# Designing a minibinder against a chitin-binding type-4 domain-containing protein

The target was a chitin-binding type-4 domain-containing protein from *Agrocybe chaxingu*.

Target sequence: MKNFAVLSLVISTVFFGSTSGHAIVTTPTPRKLGPAASAACGAAVYKVLNSDKTGPFEDNASNVKTFTPGQSIHFLVDIVAHHTGRANVSVVDLKTQKTIGTPLFNWPVYADNNLGPADWVKNETDFTVVLPDLGTHCQQAGTCAIQWWWYATSNKQTYQSCVDFVTP

Starting binder sequence: SEAERRFLAVRNSNLPPEALIKALFDAGVALVREEIRAAGGGVSAEEKQAFVDDALVLHKQVFKERGLPDKARKKFNWKFQKHFQ

Predicted complex (target, then binder):
């Protein structure tokens, strides 16, 4: 259903049925939000209900990062609407749509809606991960991304942002 | 709708920060109530949350456009979200 109540969003954006602003990785620069990218980024791991999605790889080719094994990668996330759930950060294989290895960061409780802004957990929005050794797996653009994944149990929605990368 | 026109008038206003924040809160409440009314009034909790979340995104845009601190937007949005709980 269209939401005419958000005229400025309709004028400036074309994402009907998606608010895209509930939560997003802001650093490193993620894929653009779009319906096609969810299948490539994270659909293989979790059910997608009513969530923001990343755009096709071709729209994001200029945003591919180079990360080396062992590199510390700083993440910033903007949570616009707190809904209690769980979250993780993982390397995903975009071809198979499966995670590679274990999560780089994991929150059994994330964006707890019972906490006010003074009590929000800082590492939910500002954290660092270390890239594991991926061998030759992620040497070609379009093969791998780092996925920030959040399932908001209270509203049954999944949010994802993917950072495309290659290793040398 | 009148709620949409009211919100746009506030967004496009020359109100100073304190007056803008107050007017924006009231206009946002009116928007959410109109969306609930337009959907038939008997919306699920998930649908109501979606309408509220859409308003939170609009508030973020207005705060950014007007150069208001992001910390103030986060406090504003938390209060707005709690208003509907």
């Amino acid at each position: 259903m269209k939401n005419f109540a958000v005229l400025s969003l309709v004028i400036s954006t074309v994402f009907f049925g998606s608010t895209s602003g509930h939560a997003i990785v802001t650093t490193p620069t993620p894929r653009k939000l779009g319906p096609a990218a969810s299948a490539a980024c994270g659909a293989a791991v979790y059910k997608v209900l009513n969530s923001d999605k990343t755009g096709p790889f071709e729209d994001n080719a200029s945003n591919v990062k180079t990360f080396t094994p062992g590199q510390s990668i700083h993440f910033l996330v903007d949570i616009v609407a707190h809904h209690t759930g769980r979250a993780n950060v993982s390397v995903v294989d975009l071809k198979t749509q499966k995670t590679i290895g274990t999560p780089l960061f994991n929150w059994p409780v994330y964006a707890d809606n019972n906490l006010g802004p003074a009590d929000w957990v800082k590492n939910e929005t500002d954290f660092t991960v270390v890239l594991p050794d991926l061998g030759t797996h992620c040497q070609q653009a379009g093969t791998c991304a780092i996925q920030w994944w959040w399932y908001a149990t209270s509203n049954k929605q999944t949010y994802q942002s993917c950072v495309d990368f290659v290793t040398p | 709708s009148e709620a949409e026109r009211r919100f746009l008038a506030v967004r496009n206003s020359n109100l100073p920060p304190e007056a803008l924040i107050k007017a924006l809160f009231d206009a946002g409440v009116a928007l959410v109530r109109e969306e609930i009314r337009a959907a038939g009034g008997g919306v699920s909790a998930e649908e109501k949350q979606a309408f509220v979340d859409d308003a939170l995104v609009l508030h973020k845009q207005v705060f950014k456009e007007r150069g208001l601190p992001d910390k103030a937007r986060k406090k504003f949005n938390w209060k707005f979200q709690k208003h509907f709980q």

All structures and binding outcomes described here were predicted by computer, and none was measured.

## L31F/Q61F/Q81N

Carrying L31F/Q61F/Q81N, the binder was predicted to be far weaker than the parent sequence, here the starting design. Binder residues L31 in helix 2 and Q61 in helix 3 had made no lasting target contact, while Q81 in helix 4 had hydrogen-bonded to the backbone of target H82. Asparagine is one carbon shorter and may not have reached that backbone, but the variant could not be placed reliably, so the cause remained uncertain.

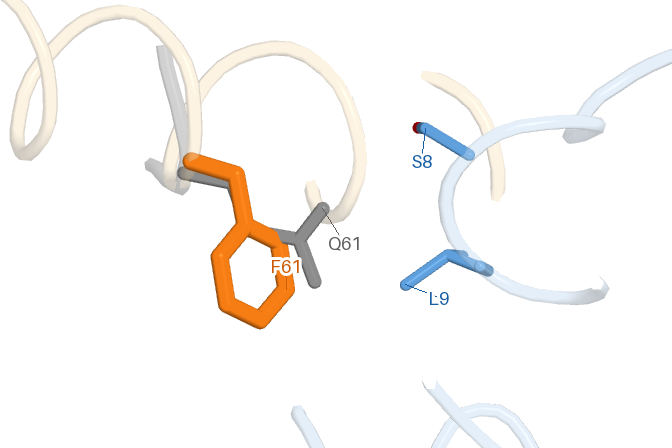
Q61F near target S8 and L9, with the variant laid onto the earlier design's pose; the old side chain is gray, the new one orange and the target's residues blue. Throughout, dashed lines are the polar contacts of just the one model drawn; the text goes by what most predictions agree on, which may be fewer bonds.

## V57S/Q61Y/Q81R

The predicted effect of V57S/Q61Y/Q81R on binding was strongly negative. Binder V57 had rested against target G21, a nonpolar contact poorly suited to serine. Like the preceding variant, this one replaced Q81 and put a ring at binder position 61. With no dependable complex, these possible causes could not be separated.

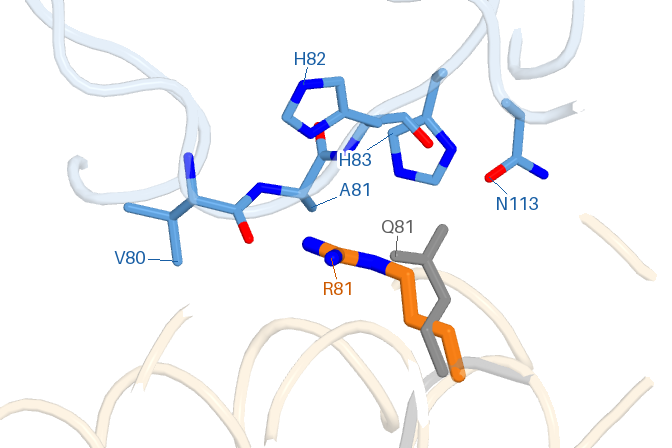
Q81R near target V80, A81, H82, H83 and N113, with the variant laid onto the earlier design's pose.

## R11K/L58T/Q85E

After R11K/L58T/Q85E, the binder was expected to hold the target about as tightly as the parent sequence, which was retained. Binder positions 11 and 58 had no persistent target contact before or after, and the terminal residue 85 only grazed target N113. The binder moved, but these peripheral changes seemed to matter little.

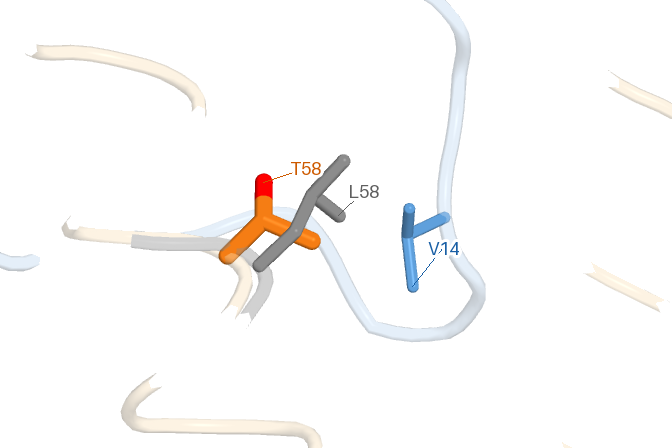
L58T near target V14, with the old binder laid onto the new pose.

## Q49T/K74E

With Q49T/K74E, the binder was probably far stronger, and this variant became the parent sequence. In helix 3, binder Q49 had lain against target H83; in the shifted complex, the smaller threonine met target N155 instead. In helix 4, binder K74 had contacted target W120, and glutamate reached both W120 and P117. This broader packing may have helped offset the loss of the salt bridge between binder R73 and target D78, although neither substitution was tested alone.

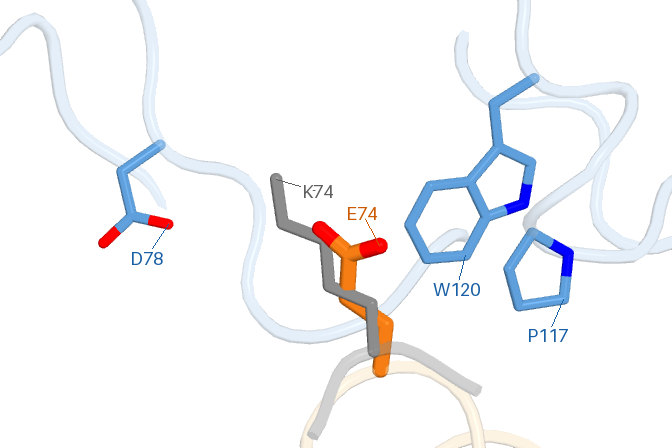
K74E with target D78, P117 and W120.

## L56F/N77S

The computed effect of L56F/N77S was a large loss of binding. Binder L56, in helix 3, had nestled against target A81, while binder N77, in helix 4, only brushed target V80. Phenylalanine may have been too bulky beside A81, but no trustworthy complex emerged to show this.

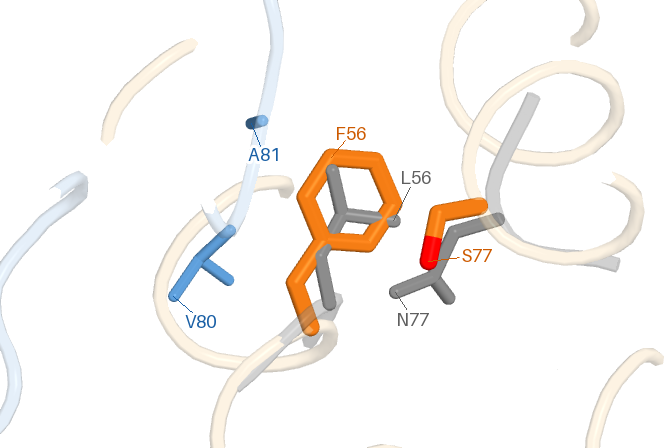
L56F and N77S near target V80 and A81.

## L8F/L56F

After L8F/L56F, the modelled hold on the target was far looser than that of the parent sequence, again without a reliable placement. Binder L8, in helix 1, had no regular target contact in the parent. Since L56F was common to this variant and the previous one, crowding near target A81 was the simplest inference.

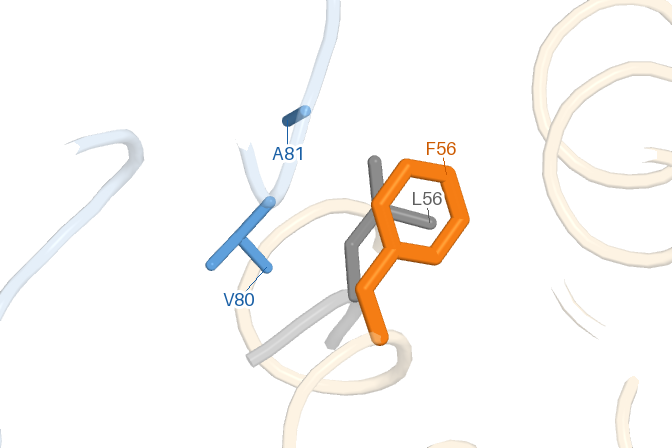
L56F near target V80 and A81.

## K48L/K60R/D70N

Carrying K48L/K60R/D70N, the binder was predicted to be much weaker. Binder positions 48 and 70 stayed clear of the target. At binder position 60, in helix 3, arginine kept lysine's salt bridge to target D78 and added packing against it.

As the binder shifted, its D53 gained a hydrogen bond to target H22, and its D54 and R73 gained salt bridges to target K47 and D78, respectively. Binder V57 lost the packing on target H22 that it had in the parent. The contacts did not readily explain the decline: extra polar interactions were no guarantee of improvement.

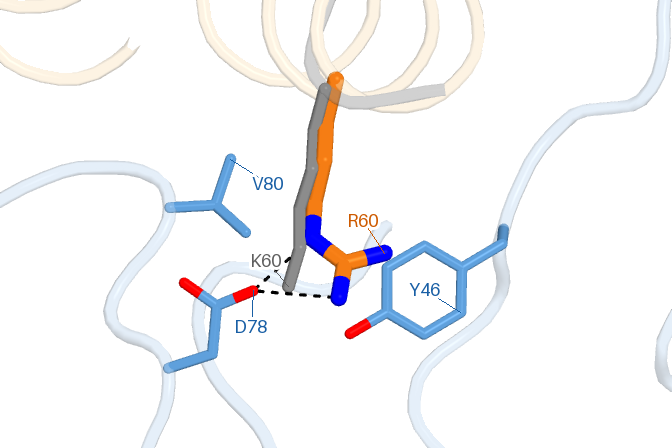
K60R with target Y46, D78 and V80, with the old binder laid onto the new pose.

## T49Y/D54G/L58A

The effect of T49Y/D54G/L58A on predicted binding was sharply negative, and the binder's position became uncertain. All three substitutions lay in helix 3. Tyrosine replaced the compact threonine beside target N155, and glycine removed the carboxylate that had hydrogen-bonded to target H22. Binder L58 had made no stable target contact. Because glycine also tends to destabilize helices, either the fold or the interface could have suffered.

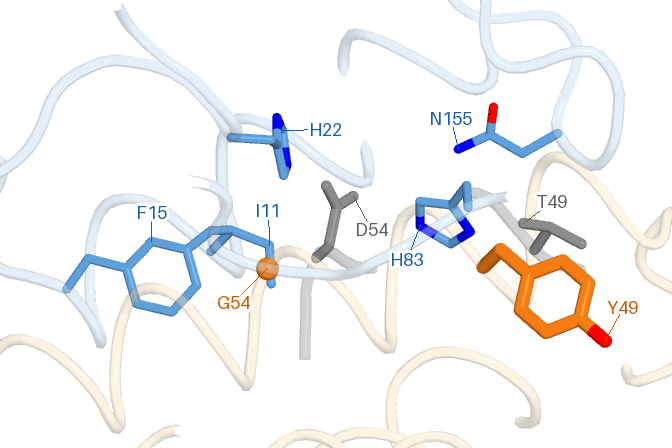
D54G and T49Y with target I11, F15, H22, H83 and N155.

## E46R/V57I

After E46R/V57I, the binder was expected to grip the target far more loosely. Binder E46, in helix 3, had packed against target N155 and formed a salt bridge with target K156. Arginine only skimmed target N155, K156 and Q157, while isoleucine at binder position 57 preserved the contact with target H22. Losing the charge pair was therefore the likelier cause.

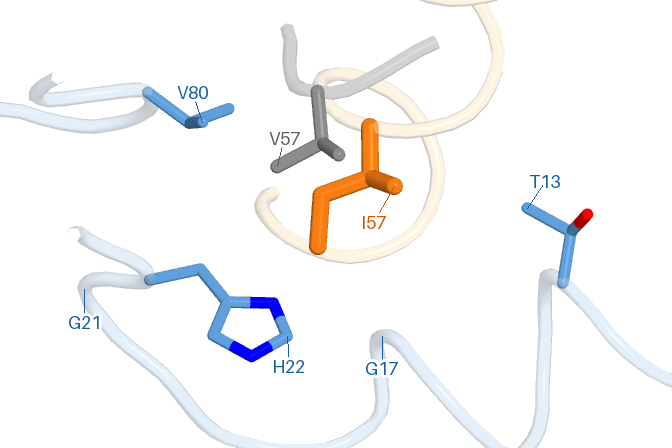
V57I with target T13, G17, G21, H22 and V80.

## D54P/K60R/Q61M

With D54P/K60R/Q61M, the binder was probably much weaker than the parent sequence. At binder position 54, proline traded the hydrogen bond to target H22 for packing on target F15, and may have distorted helix 3. Binder R60 still paired with target D78, while M61 lost glutamine's faint contacts with target T13, V14 and F16.

In the altered arrangement, binder T49 reached target H83 and binder W78 hydrogen-bonded to the backbone of target L115. These gains apparently did not compensate for the losses, which included binder V57 leaving target H22.

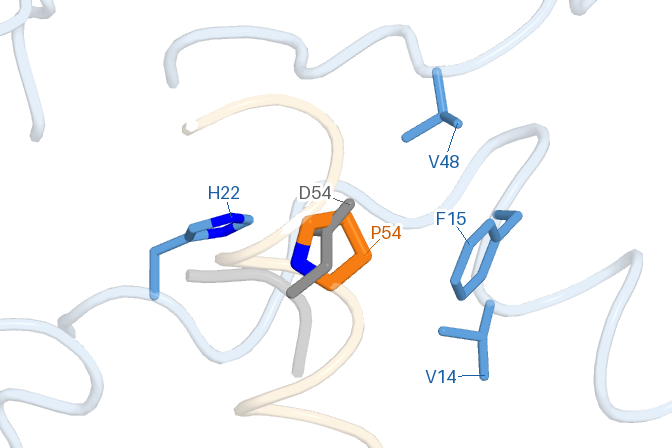
D54P with target V14, F15, H22 and V48.

## L8E/N77S/W78F

The modelled effect of L8E/N77S/W78F on binding was positive, and the variant became the parent sequence. Binder position 8 remained out of contact, and S77 brushed target V80 as asparagine had. In helix 4, binder W78 had covered target N113, L115, G116 and P117; phenylalanine kept the last three.

The smaller ring may have let the binder settle differently. Its E46 gained packing on target K156 and its V57 on target V80, while its L56 eased away from target A81. The presence of N77S here also pointed to L56F as the problem in their earlier pairing.

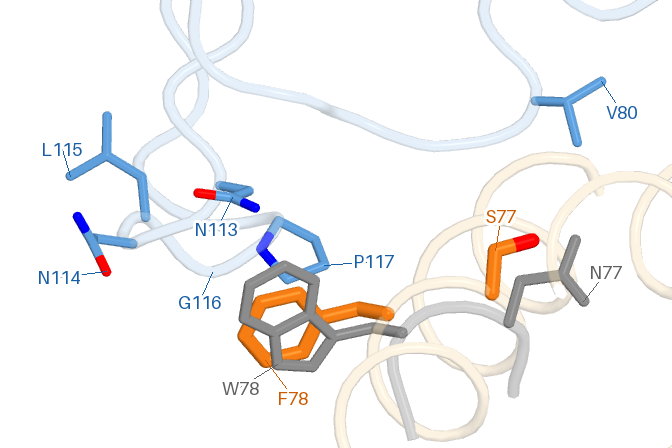
W78F and N77S with target V80 and the loop from N113 to P117.

## E46L/K75M/F78V

After E46L/K75M/F78V, the predicted hold was far looser. Leucine at binder position 46 still touched target N155 but could not form the salt bridge to K156. Binder position 75 only grazed target P117 with either side chain. Valine at binder position 78 met target P117 and W120 but gave up L115 and G116, suggesting that it was too small to cover this loop.

The binder also moved: its E74 gained packing on target P117, its V57 left target H22, and its K82 lost a hydrogen bond to the backbone of target N113.

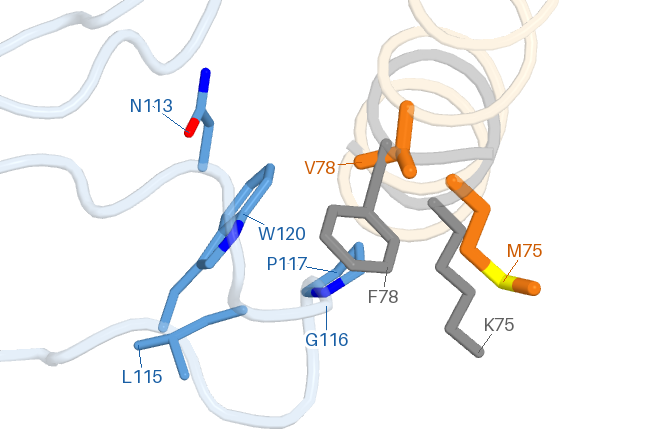
F78V and K75M with target N113, L115, G116, P117 and W120.

## L56M/R73P/E74R

Carrying L56M/R73P/E74R, the binder was computed to be far weaker and had no convincing placement. Binder L56 had only lightly touched target V80 and A81. Proline removed the salt bridge from binder R73 to target D78, present again in this parent, and risked disrupting helix 4. Arginine reversed the charge of binder E74, which had rested on target W120. Any of the three could have contributed.

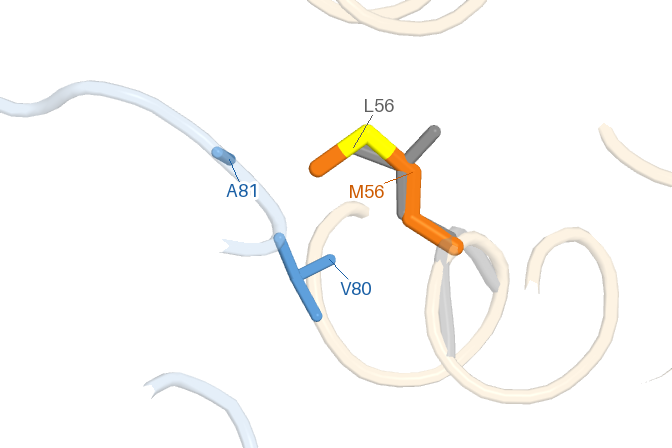
L56M near target V80 and A81, with the variant laid onto the earlier design's pose.

## T49Q/D54E/Q61E

The expected effect of T49Q/D54E/Q61E on binding was strongly negative. Binder Q49 maintained the contact with target N155, but E54 lost aspartate's hydrogen bond to target H22, suggesting that length mattered as well as charge. In this parent, binder Q61 had packed on target G17 and hydrogen-bonded to its backbone; glutamate, lacking the amide donor, did neither. With the accompanying shift, binder F78 left target L115, and binder K82 lost its bond to the backbone of target N113.

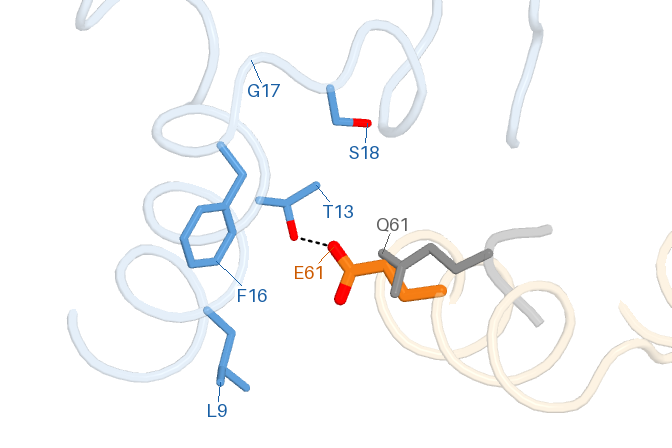
Q61E with target L9, T13, F16, G17 and S18.

## A50E/K64R/R73Y

After A50E/K64R/R73Y, the binder was predicted to hold the target more tightly, and this variant became the parent sequence. In helix 3, binder A50 and K64 had made no consistent target contacts. E50 now grazed target H22 and Q157, and R64 formed a salt bridge with target D78. Binder Y73 gave up arginine's bridge to D78 and hydrogen-bonded to the backbone of target V80.

The binder repositioned, its K60 gaining a hydrogen bond to the backbone of target I79 and its F78 reaching target W120. Its E46 and V57 lost packing on target K156 and H22, respectively. The substitutions may have cooperated, with R64 taking over the charge pairing while Y73 engaged the backbone.

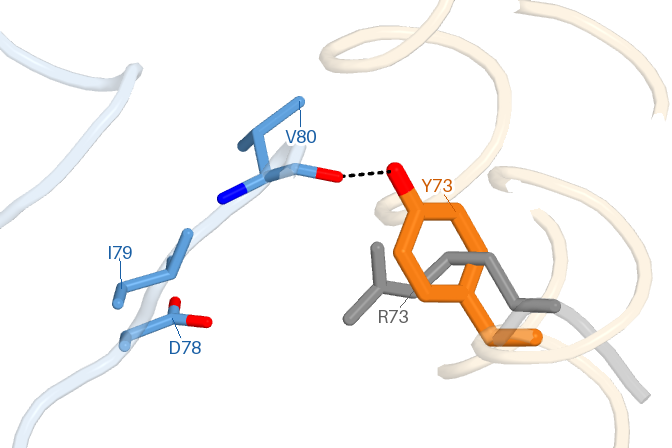
R73Y with target D78, I79 and V80.

## L56Y/K71Y

With L56Y/K71Y, the binder was probably far weaker, and the parent sequence was kept. Binder K71, in helix 4, had sat close to the like-charged target K122, so removing its charge might have relieved repulsion. However, tyrosine again put a ring at binder position 56, where leucine had brushed target V80 and A81. No reliable complex was obtained, but every variant that replaced L56 had fared similarly, suggesting limited room there.

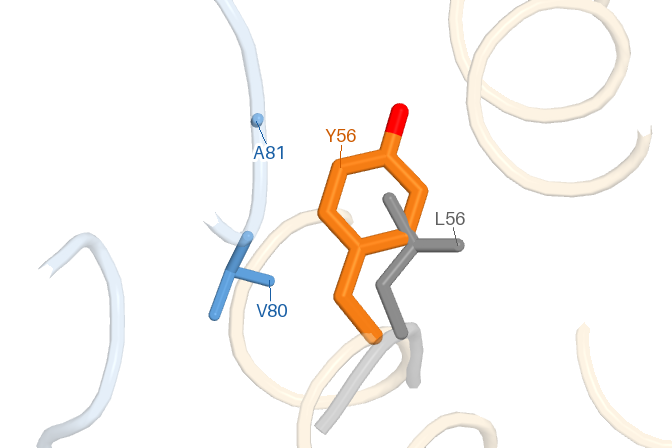
L56Y near target V80 and A81.

## The final design and the target's preferences

The best design carried L8E/Q49T/A50E/K64R/R73Y/K74E/N77S/W78F. It had a confidently modelled interface and was predicted to bind far better than the starting design.

Final binder sequence: SEAERRFEAVRNSNLPPEALIKALFDAGVALVREEIRAAGGGVSAEEKTEFVDDALVLHKQVFRERGLPDKAYEKFSFKFQKHFQ

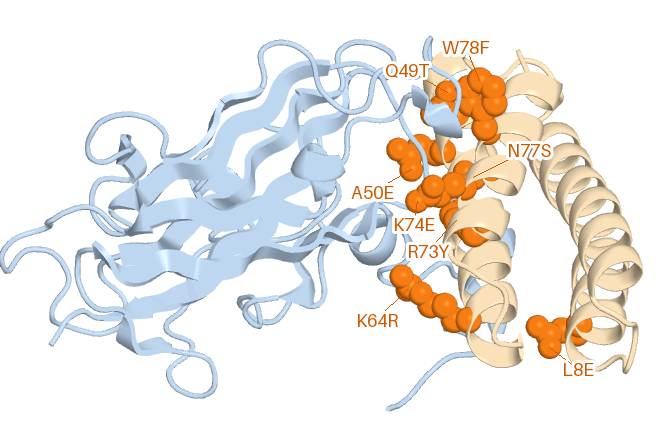
The whole final complex, with the target pale blue, the binder pale orange and side chains that differ from the start shown as orange spheres.

The predictions favored an interface carried by binder helices 3 and 4, although substitutions always came in groups, so individual preferences remain inferences. On helix 3, they favored acidic E46 opposite target K156, compact T49 against target N155, and short carboxylates at D53 and D54 to hydrogen-bond with target H83 and H22, respectively. Binder V57 supplied a small nonpolar contact with target V80, and basic K60 and R64 both paired with target D78.

On helix 4, they favored Y73 and Q81 as hydrogen-bonding partners for the backbone of target V80 and H82, E74 against target W120, and a phenylalanine ring at position 78 across target L115, G116, P117 and W120.

The predictions argued against longer or bulkier replacements for binder L56, loss of the negative charge at 46, arginine at 60, valine at 78, and glycine or proline within the binding helices. They also favored leaving binder D54, Q61 and Q81 unchanged, since every variant that replaced one of them was computed to bind far more weakly.